# Substitutions in a minibinder directed at a carboxymuconolactone decarboxylase-like protein

The surface covered by the binder comprised a helix, the loop following it and the nearby C-terminus of the target chain, a carboxymuconolactone decarboxylase-like domain-containing protein from leotiomyceta. The 74-residue minibinder lay against this surface with two helices. Every structure and binding outcome described here was predicted by computation rather than measured.

Target sequence: MAAQGPSEQDAVALFEDVQKKFPHNTLGDDKWYMVVLSAIVGVEPEHAVSLYSYLLKKPEFSTSESRQTLIRRLREALVKNVALQGVCKPLEALFSIAKIERPEDKDYSCSREHWQAGLQNRARGEKWLNTIYEGNLSTATDQFAAHRDFDFISREITYGFYLSDHSIISPLETELVTLSGIMIQNLPLETAWHLRGTRRVGVSKEDVELVQQCVEMVAAFAGARLHKIPRVADIEHEV

Starting binder sequence: STREERREKRREKAYKVALKKMDALFESSKAKLREVKAKGLSKEERKAEKQQVWDDNDVVFDQIYADFEAAAAQ

In silico complex, binder last:
Amino acid sequence: MAAQGPSEQDAVALFEDVQKKFPHNTLGDDKWYMVVLSAIVGVEPEHAVSLYSYLLKKPEFSTSESRQTLIRRLREALVKNVALQGVCKPLEALFSIAKIERPEDKDYSCSREHWQAGLQNRARGEKWLNTIYEGNLSTATDQFAAHRDFDFISREITYGFYLSDHSIISPLETELVTLSGIMIQNLPLETAWHLRGTRRVGVSKEDVELVQQCVEMVAAFAGARLHKIPRVADIEHEV
Amino acid sequence: STREERREKRREKAYKVALKKMDALFESSKAKLREVKAKGLSKEERKAEKQQVWDDNDVVFDQIYADFEAAAAQ
């Protein structure tokens, strides 16, 4: 008999358990669900609606304005995950939420409406890239010499258009979303990069470890194994 | 058209000049970030100095962009 996917009850239990683990005192109360969303997209994208429904029951989302703010934040995490995980999984997650959005809560804004390719986009991408890597890009840059499409995409698209927009979610939140979305894919090299990046944007070693444990809870919820990813203690000397 | 072709060439030339200046700016900023890391500063001092590197970078980039706009308009 094939295993069934996780239930709504399993999702609620996950959200409760993550909240117990997440370092609210240092990172605040509004980032645990950004981590969960970014991770859940990778393994159970349709359960994004379970997270949205769970959040809507909380008193801080009791007004249409607060729910629109939530929608903008969740959407931005999904947009950034297009660069991290591909378009299909974030679209699946988005459509699951959209099916139950109240009419008065719909948000028609587009943060990138007037963005264009060019010097300003390139500068935002370069600034964010070098904030994350702090000038330690030489190995990756050398590899791109023969793979110039990846250099272009990395600077103009991934870091420029996707990751450098901090108008909806902060630089710290962007790196939490990025780390979580990469980590859930069981990717050792890229996880190591963004463990360091998360440290560099100001998240403590202890808090990064707790965030990883939260992502591991999402993996367990989905029956996924994260056997290849490093821990922050393994790479701290390179921060 | 010859007029349209001249305008496009001026913009392309201005863009290439600005891009080279921007690349040099970011190489300089990366070197400054490495210097900040090497100082052995407290956590709070390091954060402040890294922010100063980016604030200075932004000022220089704004000038590069303004020069690009002016050159592209000629």

In each round, a script introduced substitutions into the template, meaning the best design up to that point, and the variant was compared with it. Residues belong to the binder unless assigned to the target.

## Round 1

The mutant carried arginine in place of Lys37 and histidine in place of Phe61; predicted target binding was diminished. Phe61 had rested against target Leu119, Gln120 and Ala123, whereas histidine reached only the alanine. Arg37 exchanged the lysine's hydrogen bond to the backbone of target Val239 for a salt bridge with target Glu134, and remained near the like charge of target Arg200. The loss of nonpolar packing may have outweighed the new ion pair, although the substitutions were not tested separately. The starting design remained the template.

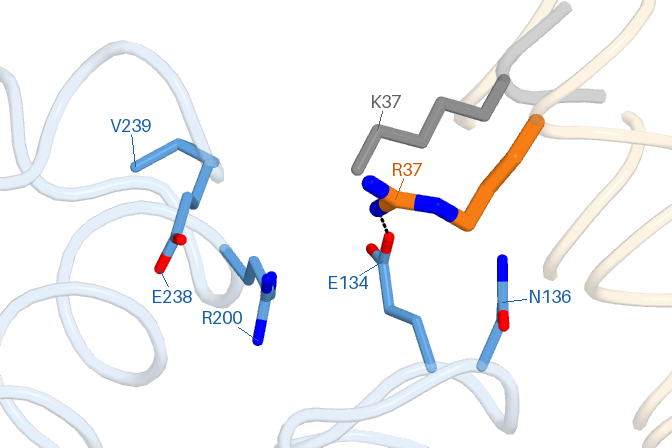
Arginine in place of Lys37 near target Glu134, Arg200 and Val239, with the old side chain gray, the new one orange and target residues blue. Only one of the repeated predictions is pictured each time, with dashes for its possible hydrogen bonds; the discussion ignores those that don't recur across predictions.

## Round 2

With histidine in place of Tyr15 and leucine in place of Ala18, the modelled interface was plausibly far less stable. Both original residues had touched target Leu119, and the tyrosine also met target Gly118. The variant could not be placed reliably on the target, so crowding by the larger side chain at position 18 was only a possible explanation. Neither substitution was kept.

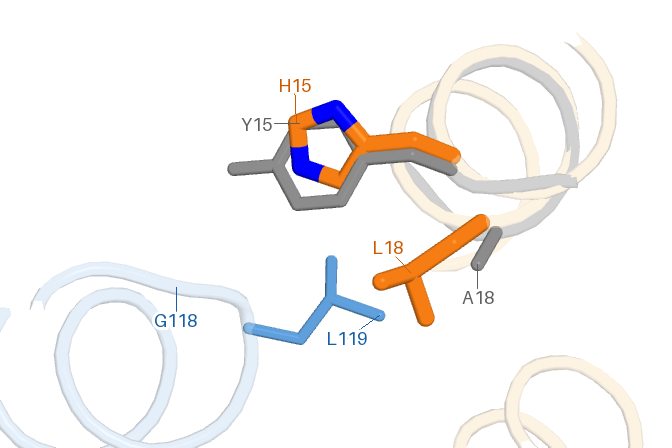
Histidine in place of Tyr15 and leucine in place of Ala18, overlaid on the template's pose beside target Gly118 and Leu119.

## Round 3

Arginine in place of Phe26, glutamate in place of Lys50 and glutamine in place of Phe61 left a much weaker predicted binder. The binder shifted on the target. Phe26 had lain against target Ala123, Glu126 and Lys127, but Arg26 met target Thr141, paired with target Asp151 and sat close to the like charge of target Arg155. Glu50 turned a salt bridge with target Glu134 into an encounter between negative charges, and Gln61 retained only target Ala123. Repulsion and lost aromatic packing probably both contributed, and the template was unchanged.

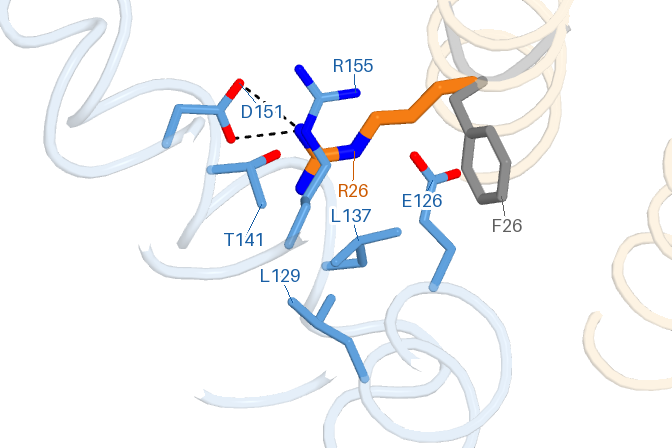
Arginine in place of Phe26 near target Thr141, Asp151 and Arg155, with the old binder superimposed on the new pose.

## Round 4

This round introduced arginine in place of Met22 and tryptophan in place of Phe26. Computed affinity for the target worsened greatly. Met22 had contacted target Arg122 and Ala123, and Phe26 had occupied the adjoining stretch of that helix. No dependable binding geometry emerged for the variant. A positive charge beside target Arg122 and an oversized ring at position 26 were both conceivable causes. The pair was discarded.

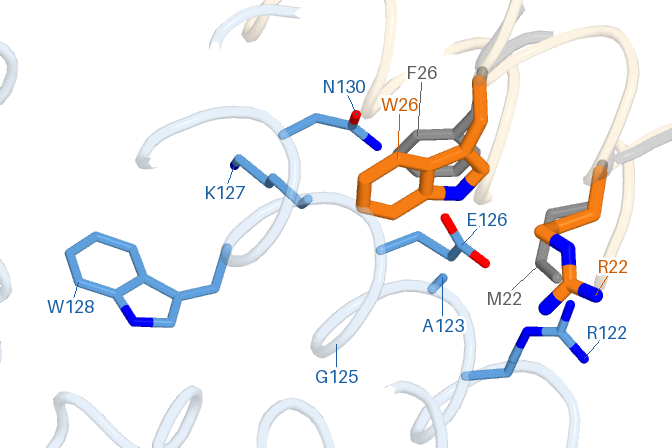
Arginine in place of Met22 and tryptophan in place of Phe26, overlaid on the template's pose near target Arg122, Ala123, Glu126 and Lys127.

## Round 5

Glutamate in place of Lys30, tyrosine in place of Leu33 and tyrosine in place of Phe68 boosted predicted affinity for the target. Lys30 had simply leaned on target Asn130 and Gly135. Glu30 lay against target Gly135 and Leu137 and formed hydrogen bonds with the backbone of target Leu137 and Ser138, as well as with that serine's side chain. A carboxylate is well suited to accepting such bonds from exposed backbone amides.

Tyr33 settled against target Asn130 and Glu134, which leucine had only grazed, while Tyr68 preserved the contact with target Leu119. The contacts suggested that positions 30 and 33 mattered most, but no variant isolated either. All three substitutions entered the template.

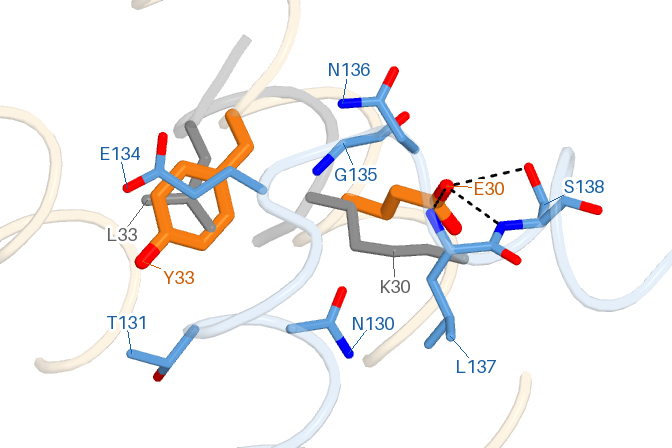
Glutamate in place of Lys30 and tyrosine in place of Leu33, with target Asn130, Glu134, Gly135, Leu137 and Ser138.

## Round 6

The mutant bore tyrosine in place of Ala18, phenylalanine in place of Trp54 and isoleucine in place of Phe61; predicted binding was sharply diminished. In the template, Ala18 and Phe61 shared target Leu119, and Trp54 covered target Lys127 and Asn130. The variant's placement was too uncertain to assign new contacts. Added bulk at position 18 or loss of the flat ring at position 61 may have spoiled the fit against the target helix. The template was retained.

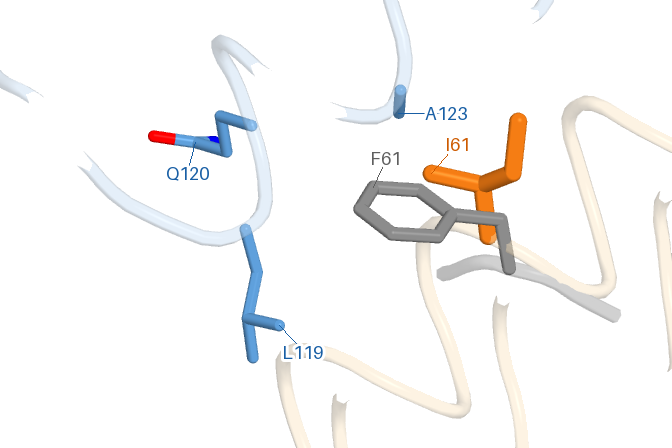
Isoleucine in place of Phe61, overlaid on the template's pose beside target Leu119, Gln120 and Ala123.

## Round 7

With serine in place of Tyr15, aspartate in place of Glu30 and arginine in place of Lys50, the interface was predicted to be far less stable. Tyr15 had touched target Leu119, Glu30 had bonded to target Leu137 and Ser138, and Lys50 had paired with target Glu134. Although every charge was conserved, no trustworthy complex was obtained. Aspartate may have been too short to reach the target backbone, but the other substitutions could also have been responsible. None was carried forward.

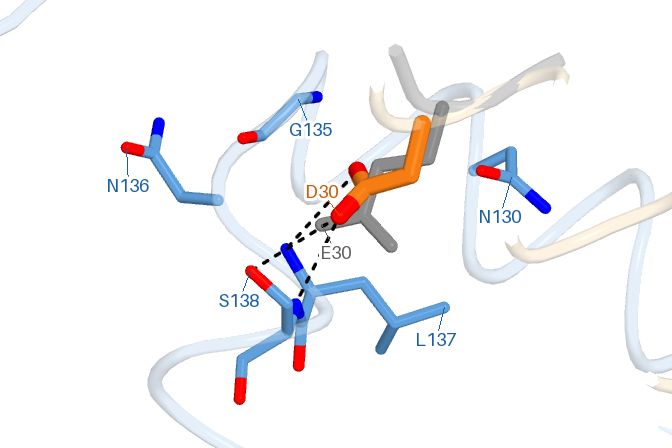
Aspartate in place of Glu30, with target Asn130, Gly135, Leu137 and Ser138.

## Round 8

Alanine in place of Leu19 and leucine in place of Glu30 left a design expected to bind much more weakly. Position 19 only brushed target Leu119 and Arg122, both before and after. Leu30 still touched target Leu137, but its hydrocarbon side chain could make none of the glutamate's hydrogen bonds. Phe26 also traded target Ala123 and Lys127 for target Leu137. Loss of the polar bonds seemed the likelier cause, and the template stood.

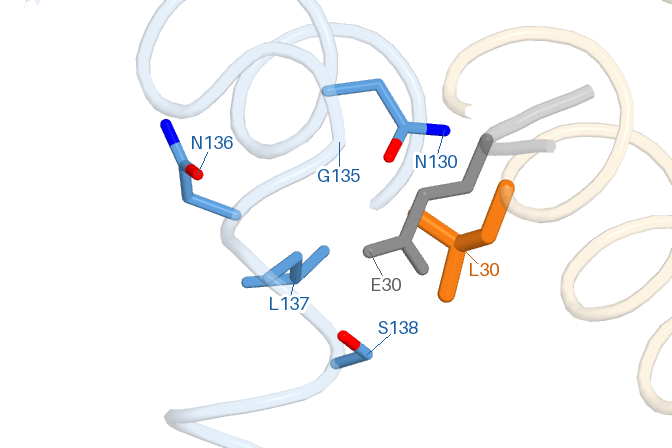
Leucine in place of Glu30, beside target Gly135, Leu137 and Ser138.

## Round 9

The substitutions were glutamine in place of Leu19, proline in place of Tyr33 and methionine in place of Arg34. Predicted affinity worsened severely. Leu19 had been peripheral, whereas Tyr33 had covered target Asn130 and Glu134, and Arg34 had donated a hydrogen bond to the backbone of target Gly135. The variant's position on the target remained unresolved. Proline probably disturbed the first binder helix, and methionine lacks the donor groups of arginine. The variant was set aside.

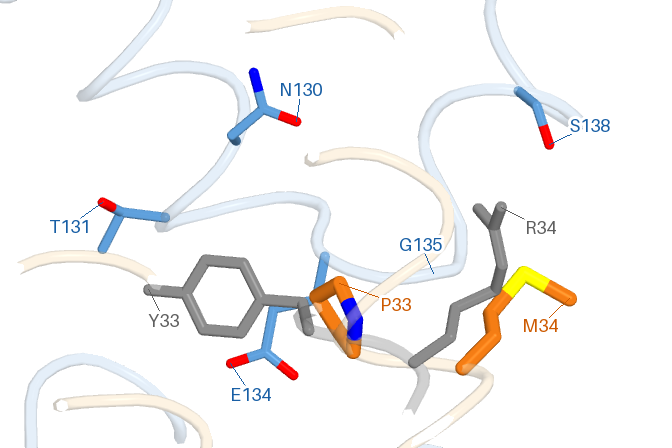
Proline in place of Tyr33 and methionine in place of Arg34, near target Asn130, Glu134 and Gly135.

## Round 10

Glutamine in place of Tyr15, glutamine in place of Trp54 and serine in place of Tyr68 left computed affinity about the same. Gln15 still reached target Leu119, which Ser68 scarcely met. Gln54 stayed against target Lys127 and replaced the tryptophan's contact with target Asn130 by a hydrogen bond to target Thr131. These aromatic rings thus appeared dispensable in this combination, perhaps because glutamine was long enough to preserve some packing. With no gain, the template did not change.

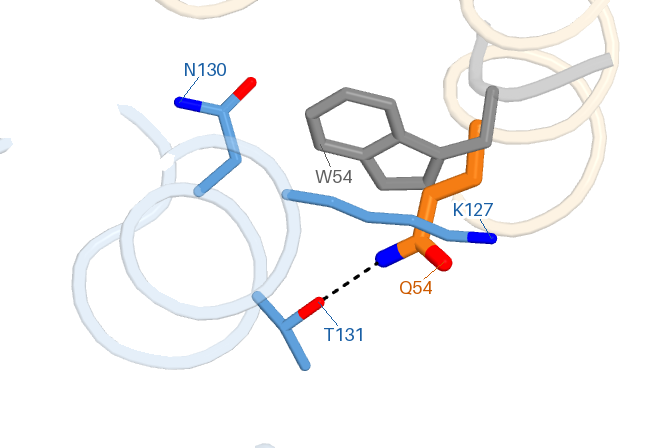
Glutamine in place of Trp54, with target Lys127, Asn130 and Thr131.

## Round 11

The mutant had phenylalanine in place of both Trp54 and Asn57; predicted target binding was enhanced. Asn57 had made no consistent contact, whereas Phe57 lay on target Ala123 and Lys127. Phe54 kept the contact with that lysine but gave up target Asn130. Meanwhile, Phe26 left target Ala123 and Lys127 for target Asn130, Leu137 and Arg155, and Glu30 lost a hydrogen bond to target Ser138.

An alanine methyl group and the aliphatic stem of a lysine offer a nonpolar surface for a ring, so broader hydrophobic coverage plausibly explained the gain. Both substitutions joined the template.

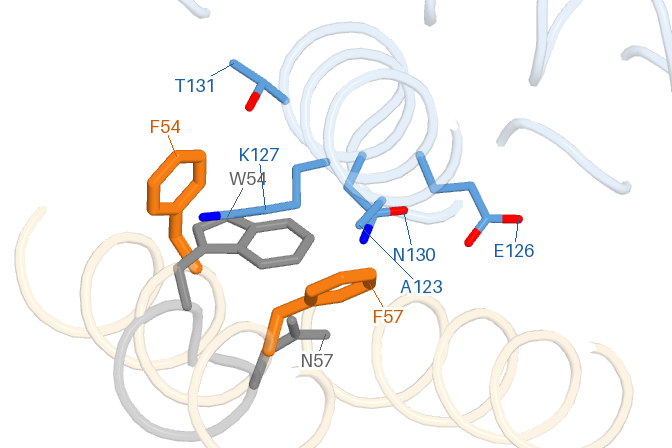
Phenylalanine in place of Trp54 and of Asn57, near target Ala123, Lys127 and Asn130.

## Round 12

With methionine in place of Leu19, alanine in place of Ser29 and tryptophan in place of Glu30, the modelled interface was plausibly much less stable. Met19 contacted target Leu119 and Arg122, as leucine did in this template. Ala29 lost the serine's hydrogen bond to target Asn130. Trp30 spread over target Leu129, Asn130, Tyr133, Gly135 and Leu137 and bonded to target Glu126, but forfeited the hydrogen bond to the backbone of target Leu137. The wider contact apparently did not compensate for the lost polar bonds, and the template was kept.

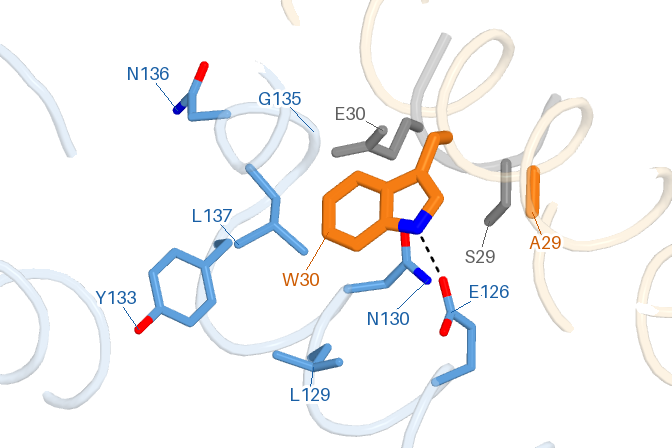
Tryptophan in place of Glu30 and alanine in place of Ser29, with target Glu126, Asn130, Tyr133 and Leu137.

## Round 13

Isoleucine in place of Ala18 and glutamate in place of Met22 left a weaker predicted binder. Despite its size, Ile18 only skimmed target Leu119, on which alanine had rested, and the binder shifted. Glu22 formed a salt bridge with target Arg122 but approached the like charge of target Glu126 and lost the methionine's packing against target Leu119, Arg122 and Ala123. With opposite target charges so close together, either charge at position 22 may have incurred some repulsion. Neither substitution was adopted.

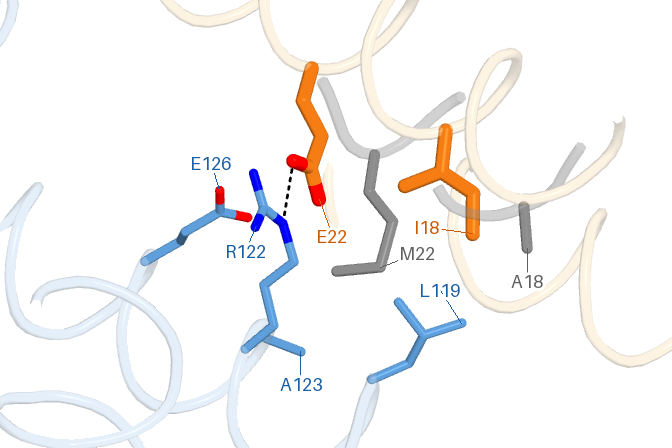
Glutamate in place of Met22 and isoleucine in place of Ala18, with target Leu119, Arg122, Ala123 and Glu126.

## Round 14

This round combined isoleucine in place of Tyr15, arginine in place of Lys50 and phenylalanine in place of Tyr68. Expected affinity worsened greatly. Both tyrosines had contacted target Leu119, and Lys50 had formed a salt bridge with target Glu134. The variant adopted no well-defined binding mode, so contacts could not explain the result. As in round 7, positions 15 and 50 changed together, leaving their effects entangled. The template remained as before.

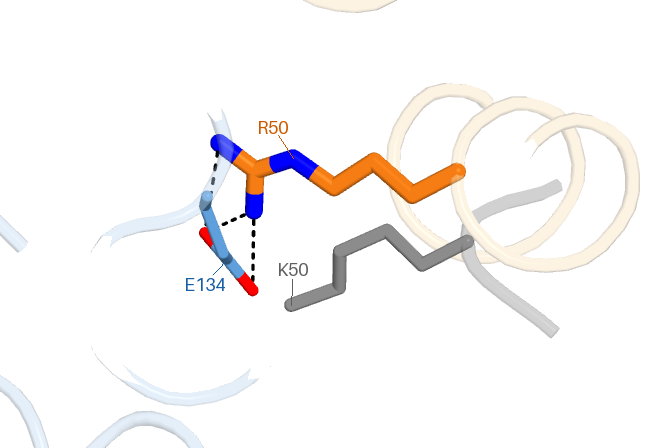
Arginine in place of Lys50, beside target Glu134.

## Round 15

Glycine in place of Ala18 and threonine in place of Met22 boosted predicted affinity. Gly18 hardly reached target Leu119, and Thr22 retained target Ala123 while giving up target Leu119 and Arg122. Elsewhere, hydrogen bonds appeared between the Phe26 backbone and target Asn130, and between Arg46 and the backbone of target Val239. Lys37 no longer lay near the like charge of target Arg200, although its bond to the backbone of target Glu238 disappeared, as did that of Ser29 to target Asn130.

The reduced local contacts did not explain the gain, but smaller side chains may have let the rest of the binder settle more favorably. Both substitutions were carried forward.

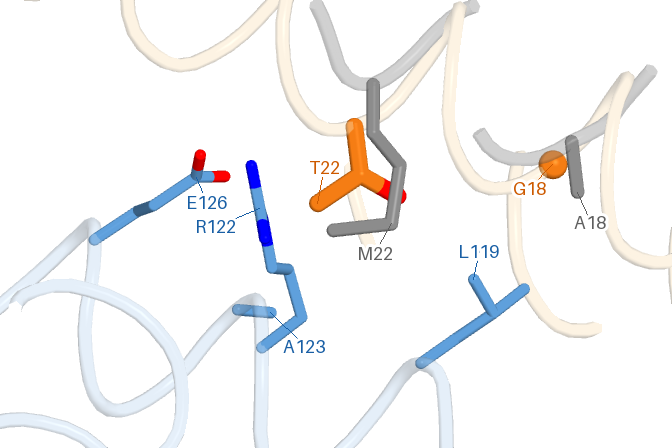
Threonine in place of Met22 and glycine in place of Ala18, with target Leu119, Arg122, Ala123 and Glu126.

## The resulting design

The best design overall was the round 15 variant, which differed from the start by Gly18, Thr22, Glu30, Tyr33, Phe54, Phe57 and Tyr68. It was predicted to bind far better than the starting design, and its interface was modelled with confidence.

Final binder sequence: STREERREKRREKAYKVGLKKTDALFESSEAKYREVKAKGLSKEERKAEKQQVFDDFDVVFDQIYADYEAAAAQ

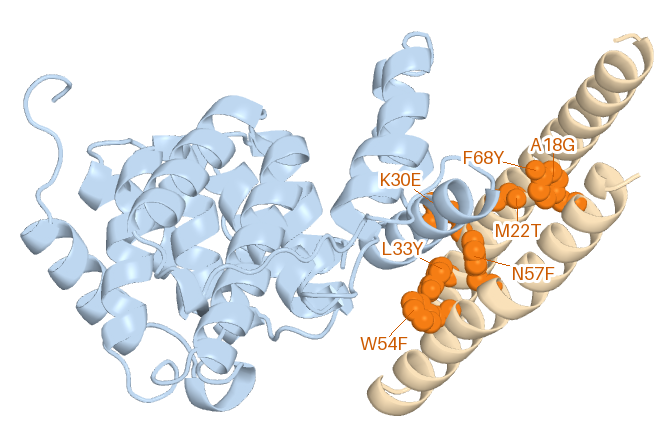
The whole final complex, with the target pale blue, the binder pale orange and side chains that differ from the start as orange spheres.

## What the predictions favored

Along the target helix, the predictions favored nonpolar rings at binder positions 26, 57 and 61, covering the surface from target Leu119 to Asn130. Salt bridges bordered this core, joining Asp23, Asp58 and Lys50 to target Arg122, Lys127 and Glu134, respectively. Around the target loop, the favored residues were glutamate at position 30 and arginine at 34, both bonding to the target backbone, with tyrosine at 33 for packing. Lys37 and Arg46 held the target's C-terminal backbone. Small, uncharged residues fared best at positions 18 and 22, while positions 54 and 68 accepted both aromatic and smaller polar side chains.

The predictions disfavored variants with bulk at position 18, charge at 22, proline at 33, or a replacement for Phe26, Glu30, Lys50 or Phe61. Because every round combined substitutions, these preferences were inferences rather than isolated effects. Overall, the models favored aromatic coverage of the target helix together with hydrogen bonds to the adjoining backbone, and an added salt bridge or larger side chain did not rescue variants that weakened either.